User: A lone phenylalanine sits among the nonpolar and charged side chains of a site on this Fido domain-containing protein.

The target is: MIVDDPVFLSLGEVIEIHHDQIERYGGHPGIRDIGLLQSALAMPAAGFGGRFLHTDIFEMAAAYLFHIIQNHPFIGGNKRTGAVSSLVFLSLNSVEIEADEEEFEKTVLAVAEGKFHKAVVAEFFRKNCVLDDV

The starting nanobody is: QVQLQESGGGLVQAGGSLRLSCTTSGFPNLLNTISWFRQAPGEEREFVGAIFIIFSSTDYADSVKGRFTISRDNAKNTFYLQMNSLKTEDTAVYYCARGPRLQIPTGEYVWGQGTQVTVSS

Predicted structure:
């Protein structure tokens, strides 16, 4: 899905997601490396010459998940924060994901283990999307 | 859109146990919750507990903590409310509901039809 004007998450919104995930599931709160966090959050909107590097909304969402997990910018909860950030990004852009949560959680784990690249995550989202139009 | 159906209600003596089921008609939105509410005659609906779809975190009203447990069976697309140590005050129609979305707290719940639980003294 090509999107003309995606709504991206702010740094503050991702930090709020992190805090919620720590409160909900436990772990150590806080930012380990602010530079790595800012770098991860720049990737979904990254581009050159006025064109996005990530060509559709699913690739942008996958970039949130992948780069937050890989950059490990938080002390704890990086998998959960990356996963939820990708879903919130999609929801802000009128895309909902209806899927087997165990399959999604296994996909997230595989990214963390270095087994899946973001293209696999983008395809998971593409296969399981429900568009919010009538 | 996911549709919800409750079952398992009935009559039980105080101190007893009962398990309610909430069957869904497909995979729910990963950002949603599945919640249980209850409503006694003449009262407003009261939150009982919720399970968040991803990573399966649960939350409970203080009045039921330690007595009620929410769980799920993915193979059956079913969420359960296990109610132990029941009290007459737990008598109500119990509803399962989908929503609101995680991080988007405003929005409408999608409700099941409800199932009656009656706890006799």
């Amino acid at each position: 899905m090509i999107v003309d004007d995606p709504v991206f998450l702010s740094l503050g919104e991702v930090i709020e997601i992190h805090h919620d995930q720590i409160e909900r599931y436990g772990g150590h709160p806080g930012i380990r490396d602010i530079g790595l966090l800012q770098s991860a959050l720049a990737m979904p909107a990254a581009g050159f010459g006025g064109r996005f590097l990530h060509t559709d909304i699913f690739e942008m969402a996958a970039a949130y998940l992948f780069h937050i997990i890989q950059n490990h910018p938080f002390i704890g909860g990086n998998k959960r924060t990356g996963a939820v950030s990708s879903l919130v990004f999609l929801s802000l852009n009128s895309v909902e994901i209806e899927a087997d949560e165990e399959e999604f959680e296994k996909t997230v784990l595989a990214v963390a283990e270095g087994k899946f690249h973001k293209a696999v995550v983008a395809e998971f989202f593409r296969k399981n999307c429900v568009l919010d139009d009538v | 859109q996911v549709q919800l159906q409750e079952s398992g209600g009935g009559l039980v003596q105080a101190g007893g146990s009962l398990r309610l089921s909430c069957t869904t008609s497909g995979f729910p939105n990963l950002l949603n919750t599945i919640s249980w509410f209850r409503q006694a005659p003449g009262e407003e609906r009261e939150f009982v507990g919720a399970i968040f779809i991803i990573f399966s975190s649960t939350d409970y009203a203080d009045s039921v903590k330690g007595r009620f447990t929410i769980s799920r069976d993915n193979a059956k697309n079913t969420f359960y409310l296990q109610m132990n140590s029941l009290k007459t005050e737990d008598t109500a129609v119990y509803y399962c509901a989908r929503g609101p979305r995680l991080q988007i707290p405003t929005g409408e719940y999608v409700w099941g039809q409800g199932t009656q639980v009656t706890v006799s003294s």

How do they meet?

Advisor: Binder L30, in CDR1, nestles against that phenylalanine, target F104. CDR2 reaches target R24 and R80, while CDR3 meets target D20 and E96. Numbering is sequential, not an antibody scheme. All structures and outcomes here are computed predictions, unverified by measurement.

User: Classify the effect on binding of L to H at position 30 with L to F at position 31.

Advisor: Sharply decreased, by prediction. Binder L30 fits among target L87, I97, A99 and F104, and binder L31 covers target L87 and V88. The variant has no reliable pose, but polarity or bulk may suit this patch poorly.

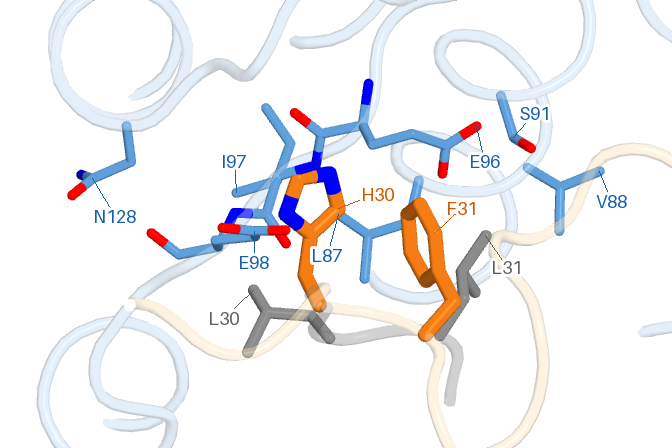
Mutations to H30 and F31, overlaid on the earlier pose near target L87 and I97, with old side chains gray, new ones orange and target residues blue. Each close-up shows one of several predicted models, with close polar atoms joined by dashes; a bond that most other predictions lack is treated as absent in the text.

User: Does S to I at position 57 with Q to H at position 103 make a stronger binder?

Advisor: No, it is predicted weaker. Binder S57 hydrogen-bonds to target R24's backbone, and binder Q103 to target D20. Isoleucine's side chain cannot hydrogen-bond, a possible cost, though the new contacts are uncertain.

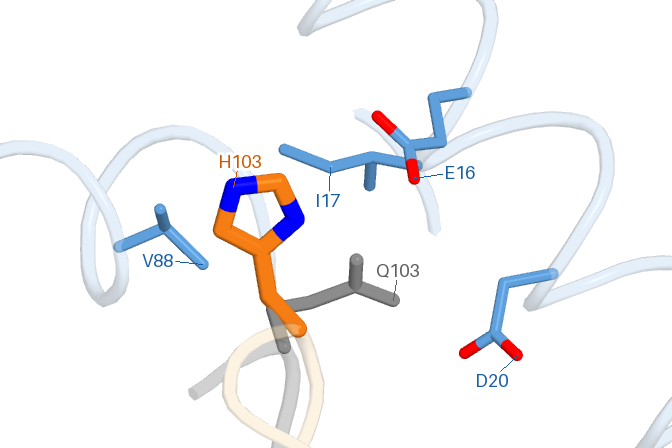
Q to H at position 103, near target D20 and V88.

User: Imagine N to Y at position 29 with L to Y at position 31. How does affinity compare?

Advisor: Predicted affinity is far lower. Binder N29 hydrogen-bonds to target E96, and binder L31 supplies nonpolar packing. Tyrosines might crowd this region, but no dependable pose confirms it.

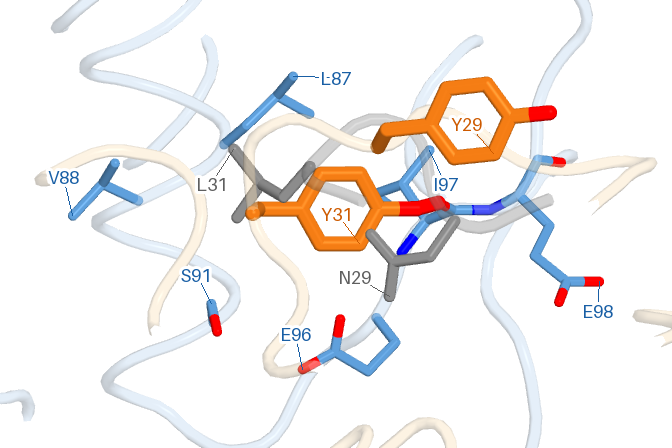
Mutations to Y29 and Y31, near target L87 and E96.

User: How do you classify S to D at position 57 with R to Y at position 101?

Advisor: Computed binding decreases, so the start remains the running best. Tyrosine cannot keep binder R101's salt bridge to target E96, but with placement uncertain, the cause is unresolved.

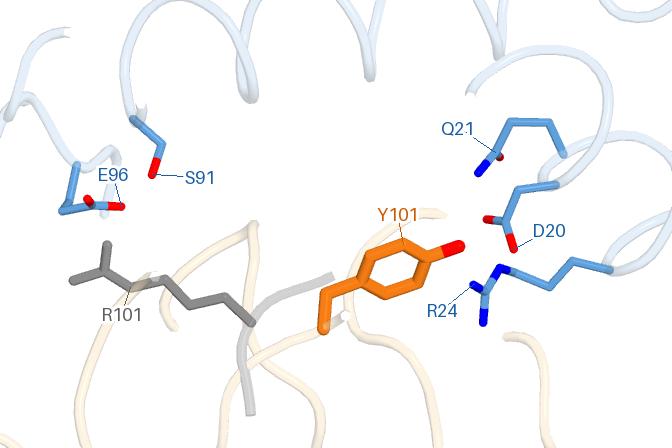
R to Y at position 101, overlaid on the earlier pose near target D20 and E96.

User: Is the design with S to D at position 57 and P to H at position 100 stronger?

Advisor: Yes, it is predicted stronger and becomes the running best. Binder D57 trades serine's hydrogen bond for packing against target R24 and a salt bridge to target R80. Binder H100 hydrogen-bonds to target S91 and E96, where proline has no lasting contact. Elsewhere, binder D59 pairs with target R24, while CDR2 loses contacts with target Y25. The new polar pairings probably help, though neither mutation is isolated.

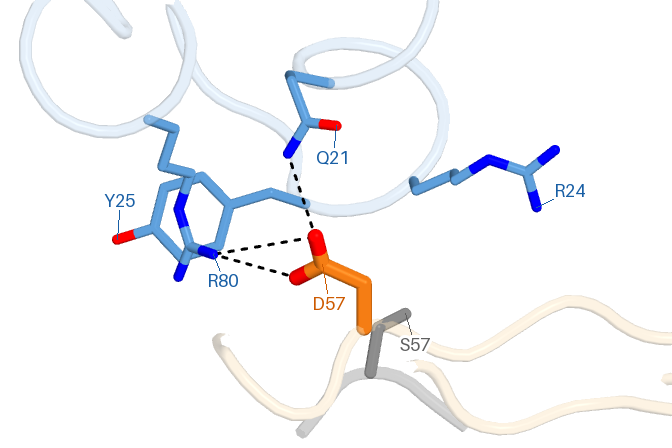
S to D at position 57, near target R24 and R80.

User: Suppose the running best takes L to N at position 30 and R to F at position 101. What happens to affinity?

Advisor: It is expected to fall steeply. Asparagine puts a polar group in binder L30's greasy seat, and phenylalanine cannot make the hydrogen bond binder R101 now has with target Q21. Either could matter, as the variant cannot be placed confidently.

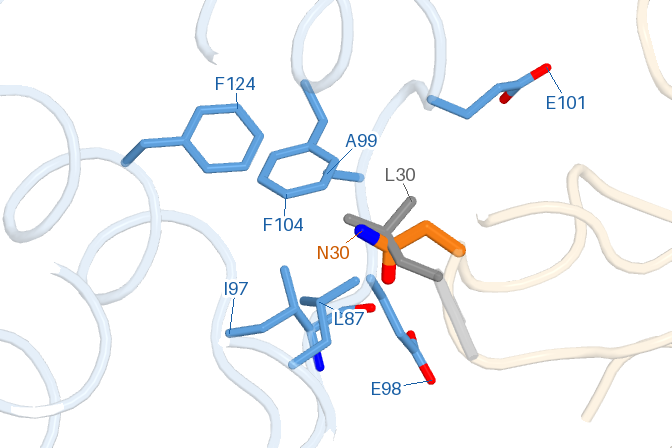
L to N at position 30, overlaid on the earlier pose near target I97 and F104.

User: Classify N to K at position 29 with F to D at position 52.

Advisor: Predicted binding is greatly decreased. The pose shifts. Binder K29 forms a salt bridge with target D132 but lacks asparagine's hydrogen bond to target E96. Binder D52 touches target Y25 instead of R24, and binder D59 and K76 lose salt bridges. Those losses plausibly outweigh the gain.

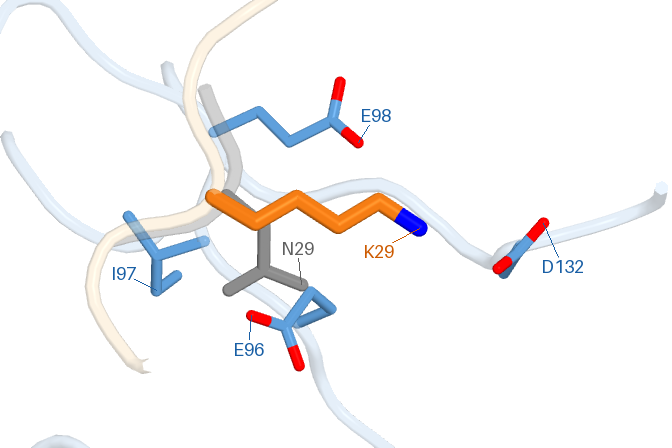
N to K at position 29, near target E96 and D132.

User: Is the design with L to F at position 30 and H to N at position 100 stronger?

Advisor: No, it is modelled as much weaker, so the running best keeps L30 and H100. No trustworthy pose emerges. Phenylalanine may be too bulky for leucine's place against target L87 and F104, or asparagine may miss histidine's bonds to target S91 and E96.

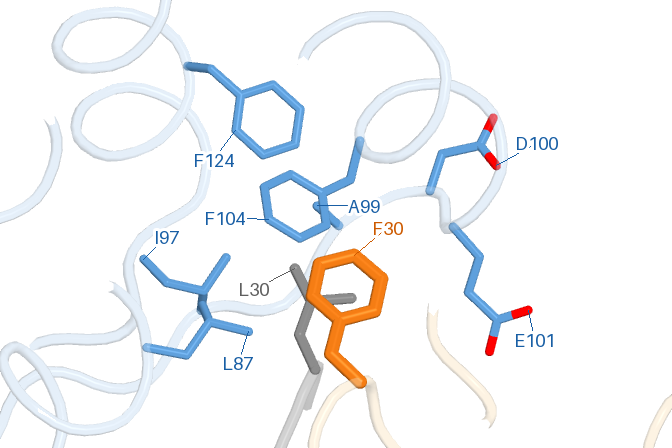
L to F at position 30, near target L87 and F104.

User: Imagine F to D at position 55 with D to W at position 57. How does affinity compare?

Advisor: It is predicted far lower. Binder F55's packing on target R80, A83 and E105 disappears, as does binder D57's salt bridge. Both replacements contact target Y25, apparently a poor exchange.

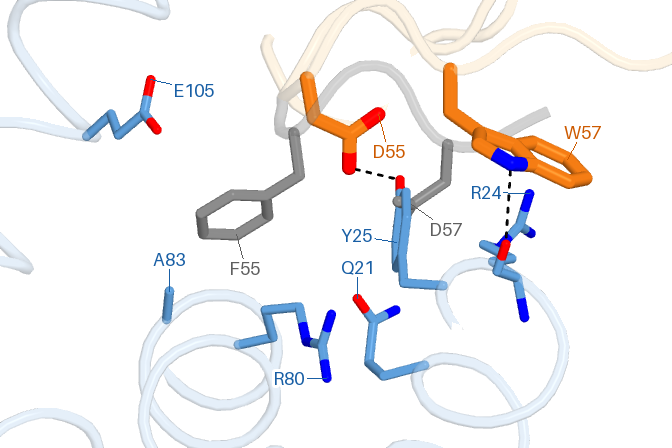
Mutations to D55 and W57, near target Y25 and R80.

User: Classify N to D at position 29 with L to E at position 31.

Advisor: Computed binding is strongly decreased. Binder D29 replaces a hydrogen bond with negative charge beside target E96 and E98, suggesting repulsion. Binder E31 bonds to target I97's backbone but gives up leucine's contact with target V88.

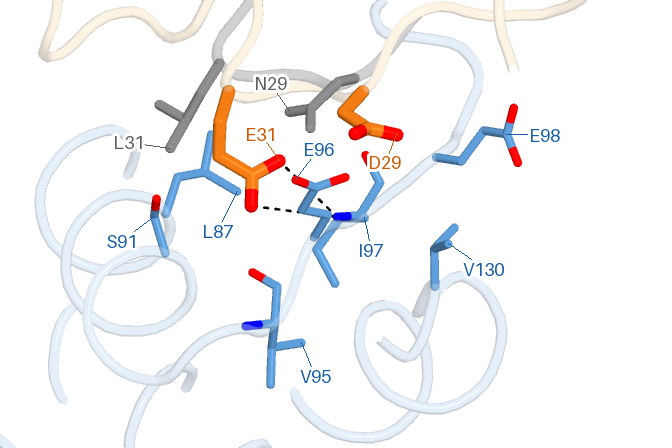
Mutations to D29 and E31, near target E96, I97 and E98.

User: Does P to L at position 28 with S to H at position 56 strengthen binding?

Advisor: Yes, by prediction, and both carry forward. Binder H56 touches and hydrogen-bonds to target E101, where serine has no steady partner. Binder L28 only grazes target E98, losing proline's backbone bond to target A99. The contacts hint at histidine, but the effects are not separated.

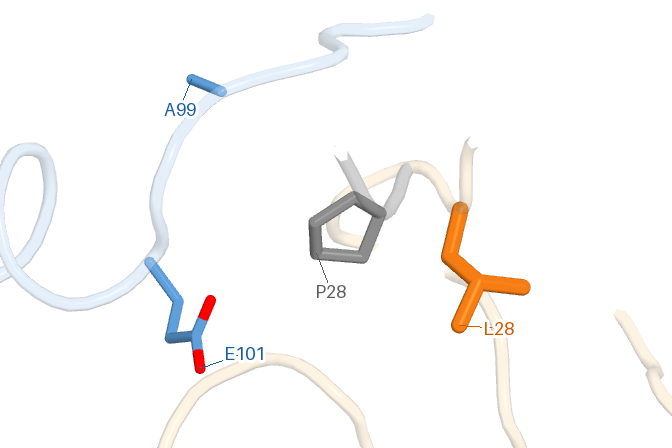
P to L at position 28, near target A99 and E101.

User: Picture F to Y at position 52 with R to I at position 101. Where does affinity land?

Advisor: Far lower, as modelled. Binder Y52 keeps the packing on target R24 and adds a hydrogen bond. However, binder R101 now pairs with target D20 and rests on V84, whereas isoleucine holds no stable contact, a plausible cost.

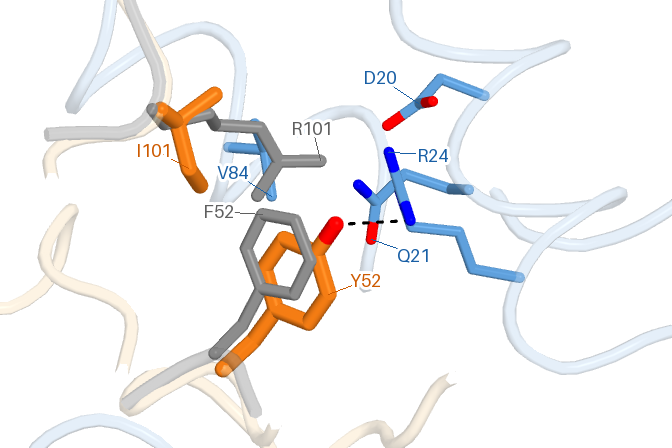
Mutations to Y52 and I101, near target D20 and R24.

User: Classify N to S at position 29 with R to Y at position 101.

Advisor: Predicted binding increases, giving a new running best. Binder S29 preserves the hydrogen bond to target E96. Binder Y101 swaps the salt bridge with target D20 for a hydrogen bond, covers target V84 and V88, and removes positive charge near target R24. The same tyrosine appears in an earlier losing design, where it replaces an arginine paired with target E96, so context probably matters.

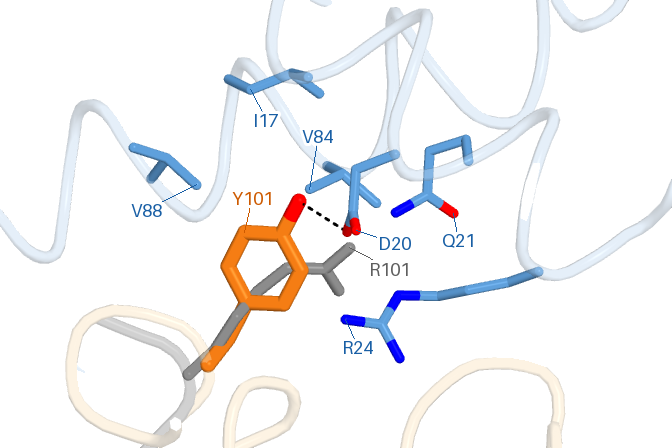
R to Y at position 101, near target D20, V84 and V88.

User: Is the design with L to V at position 28 and S to I at position 29 stronger?

Advisor: No, it is expected to bind about as well, so the running best stands. Binder position 28 still only brushes the target. Binder I29 lies against target E96, I97 and E98, perhaps offsetting serine's lost hydrogen bond.

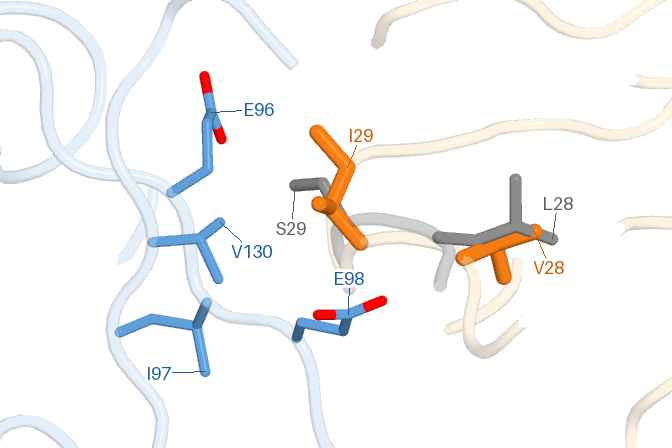
Mutations to V28 and I29, near target E96 and E98.

User: Imagine L to V at position 31 with H to L at position 100. How does affinity compare?

Advisor: Predicted affinity is much lower. Valine may fall short of target L87 and V88, and leucine cannot reproduce histidine's hydrogen bonds to target S91 and E96. The pose is too uncertain to confirm either explanation.

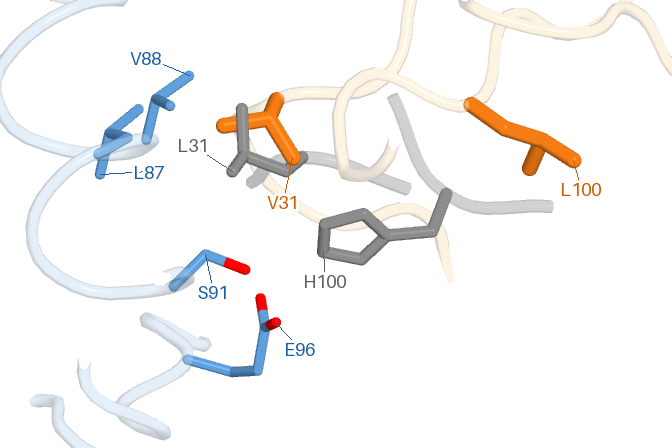
Mutations to V31 and L100, near target L87, S91 and E96.

User: Where does that leave the binder?

Advisor: The overall best carries L28, S29, H56, D57, H100 and Y101, and is predicted to far outperform the start: QVQLQESGGGLVQAGGSLRLSCTTSGFLSLLNTISWFRQAPGEEREFVGAIFIIFHDTDYADSVKGRFTISRDNAKNTFYLQMNSLKTEDTAVYYCARGHYLQIPTGEYVWGQGTQVTVSS

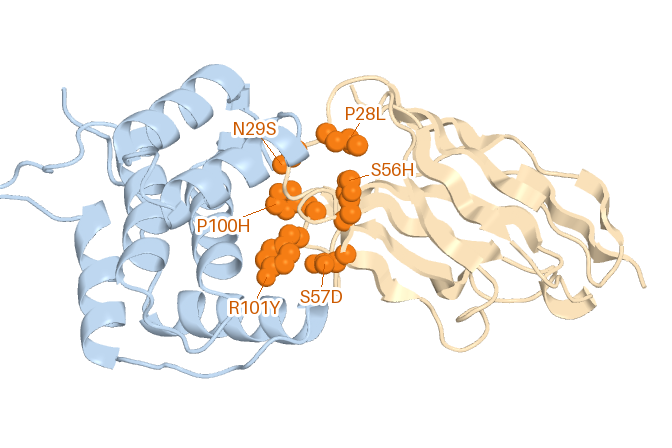
The final complex, with the target pale blue, the binder pale orange and mutated side chains as orange spheres.

User: What does this target want from a binder?

Advisor: The predictions favor leucines at binder positions 30 and 31, on the nonpolar patch around target L87. In CDR2, they favor F52 against target R24, F55 and acidic D57 against target R80, and H56 bonding to target E101. In CDR3, they favor H100 bonding to target S91 and E96, and Y101 combining a bond to target D20 with nonpolar packing. Binder positions 28 and 29 allow some variety.

Because mutations come in pairs, individual preferences are inferred. The predictions discourage resizing the two leucines or making them polar, replacing binder F52 or F55 with acids, placing negative charge beside target E96 and E98, and stripping hydrogen-bonding groups from binder positions 100 and 101.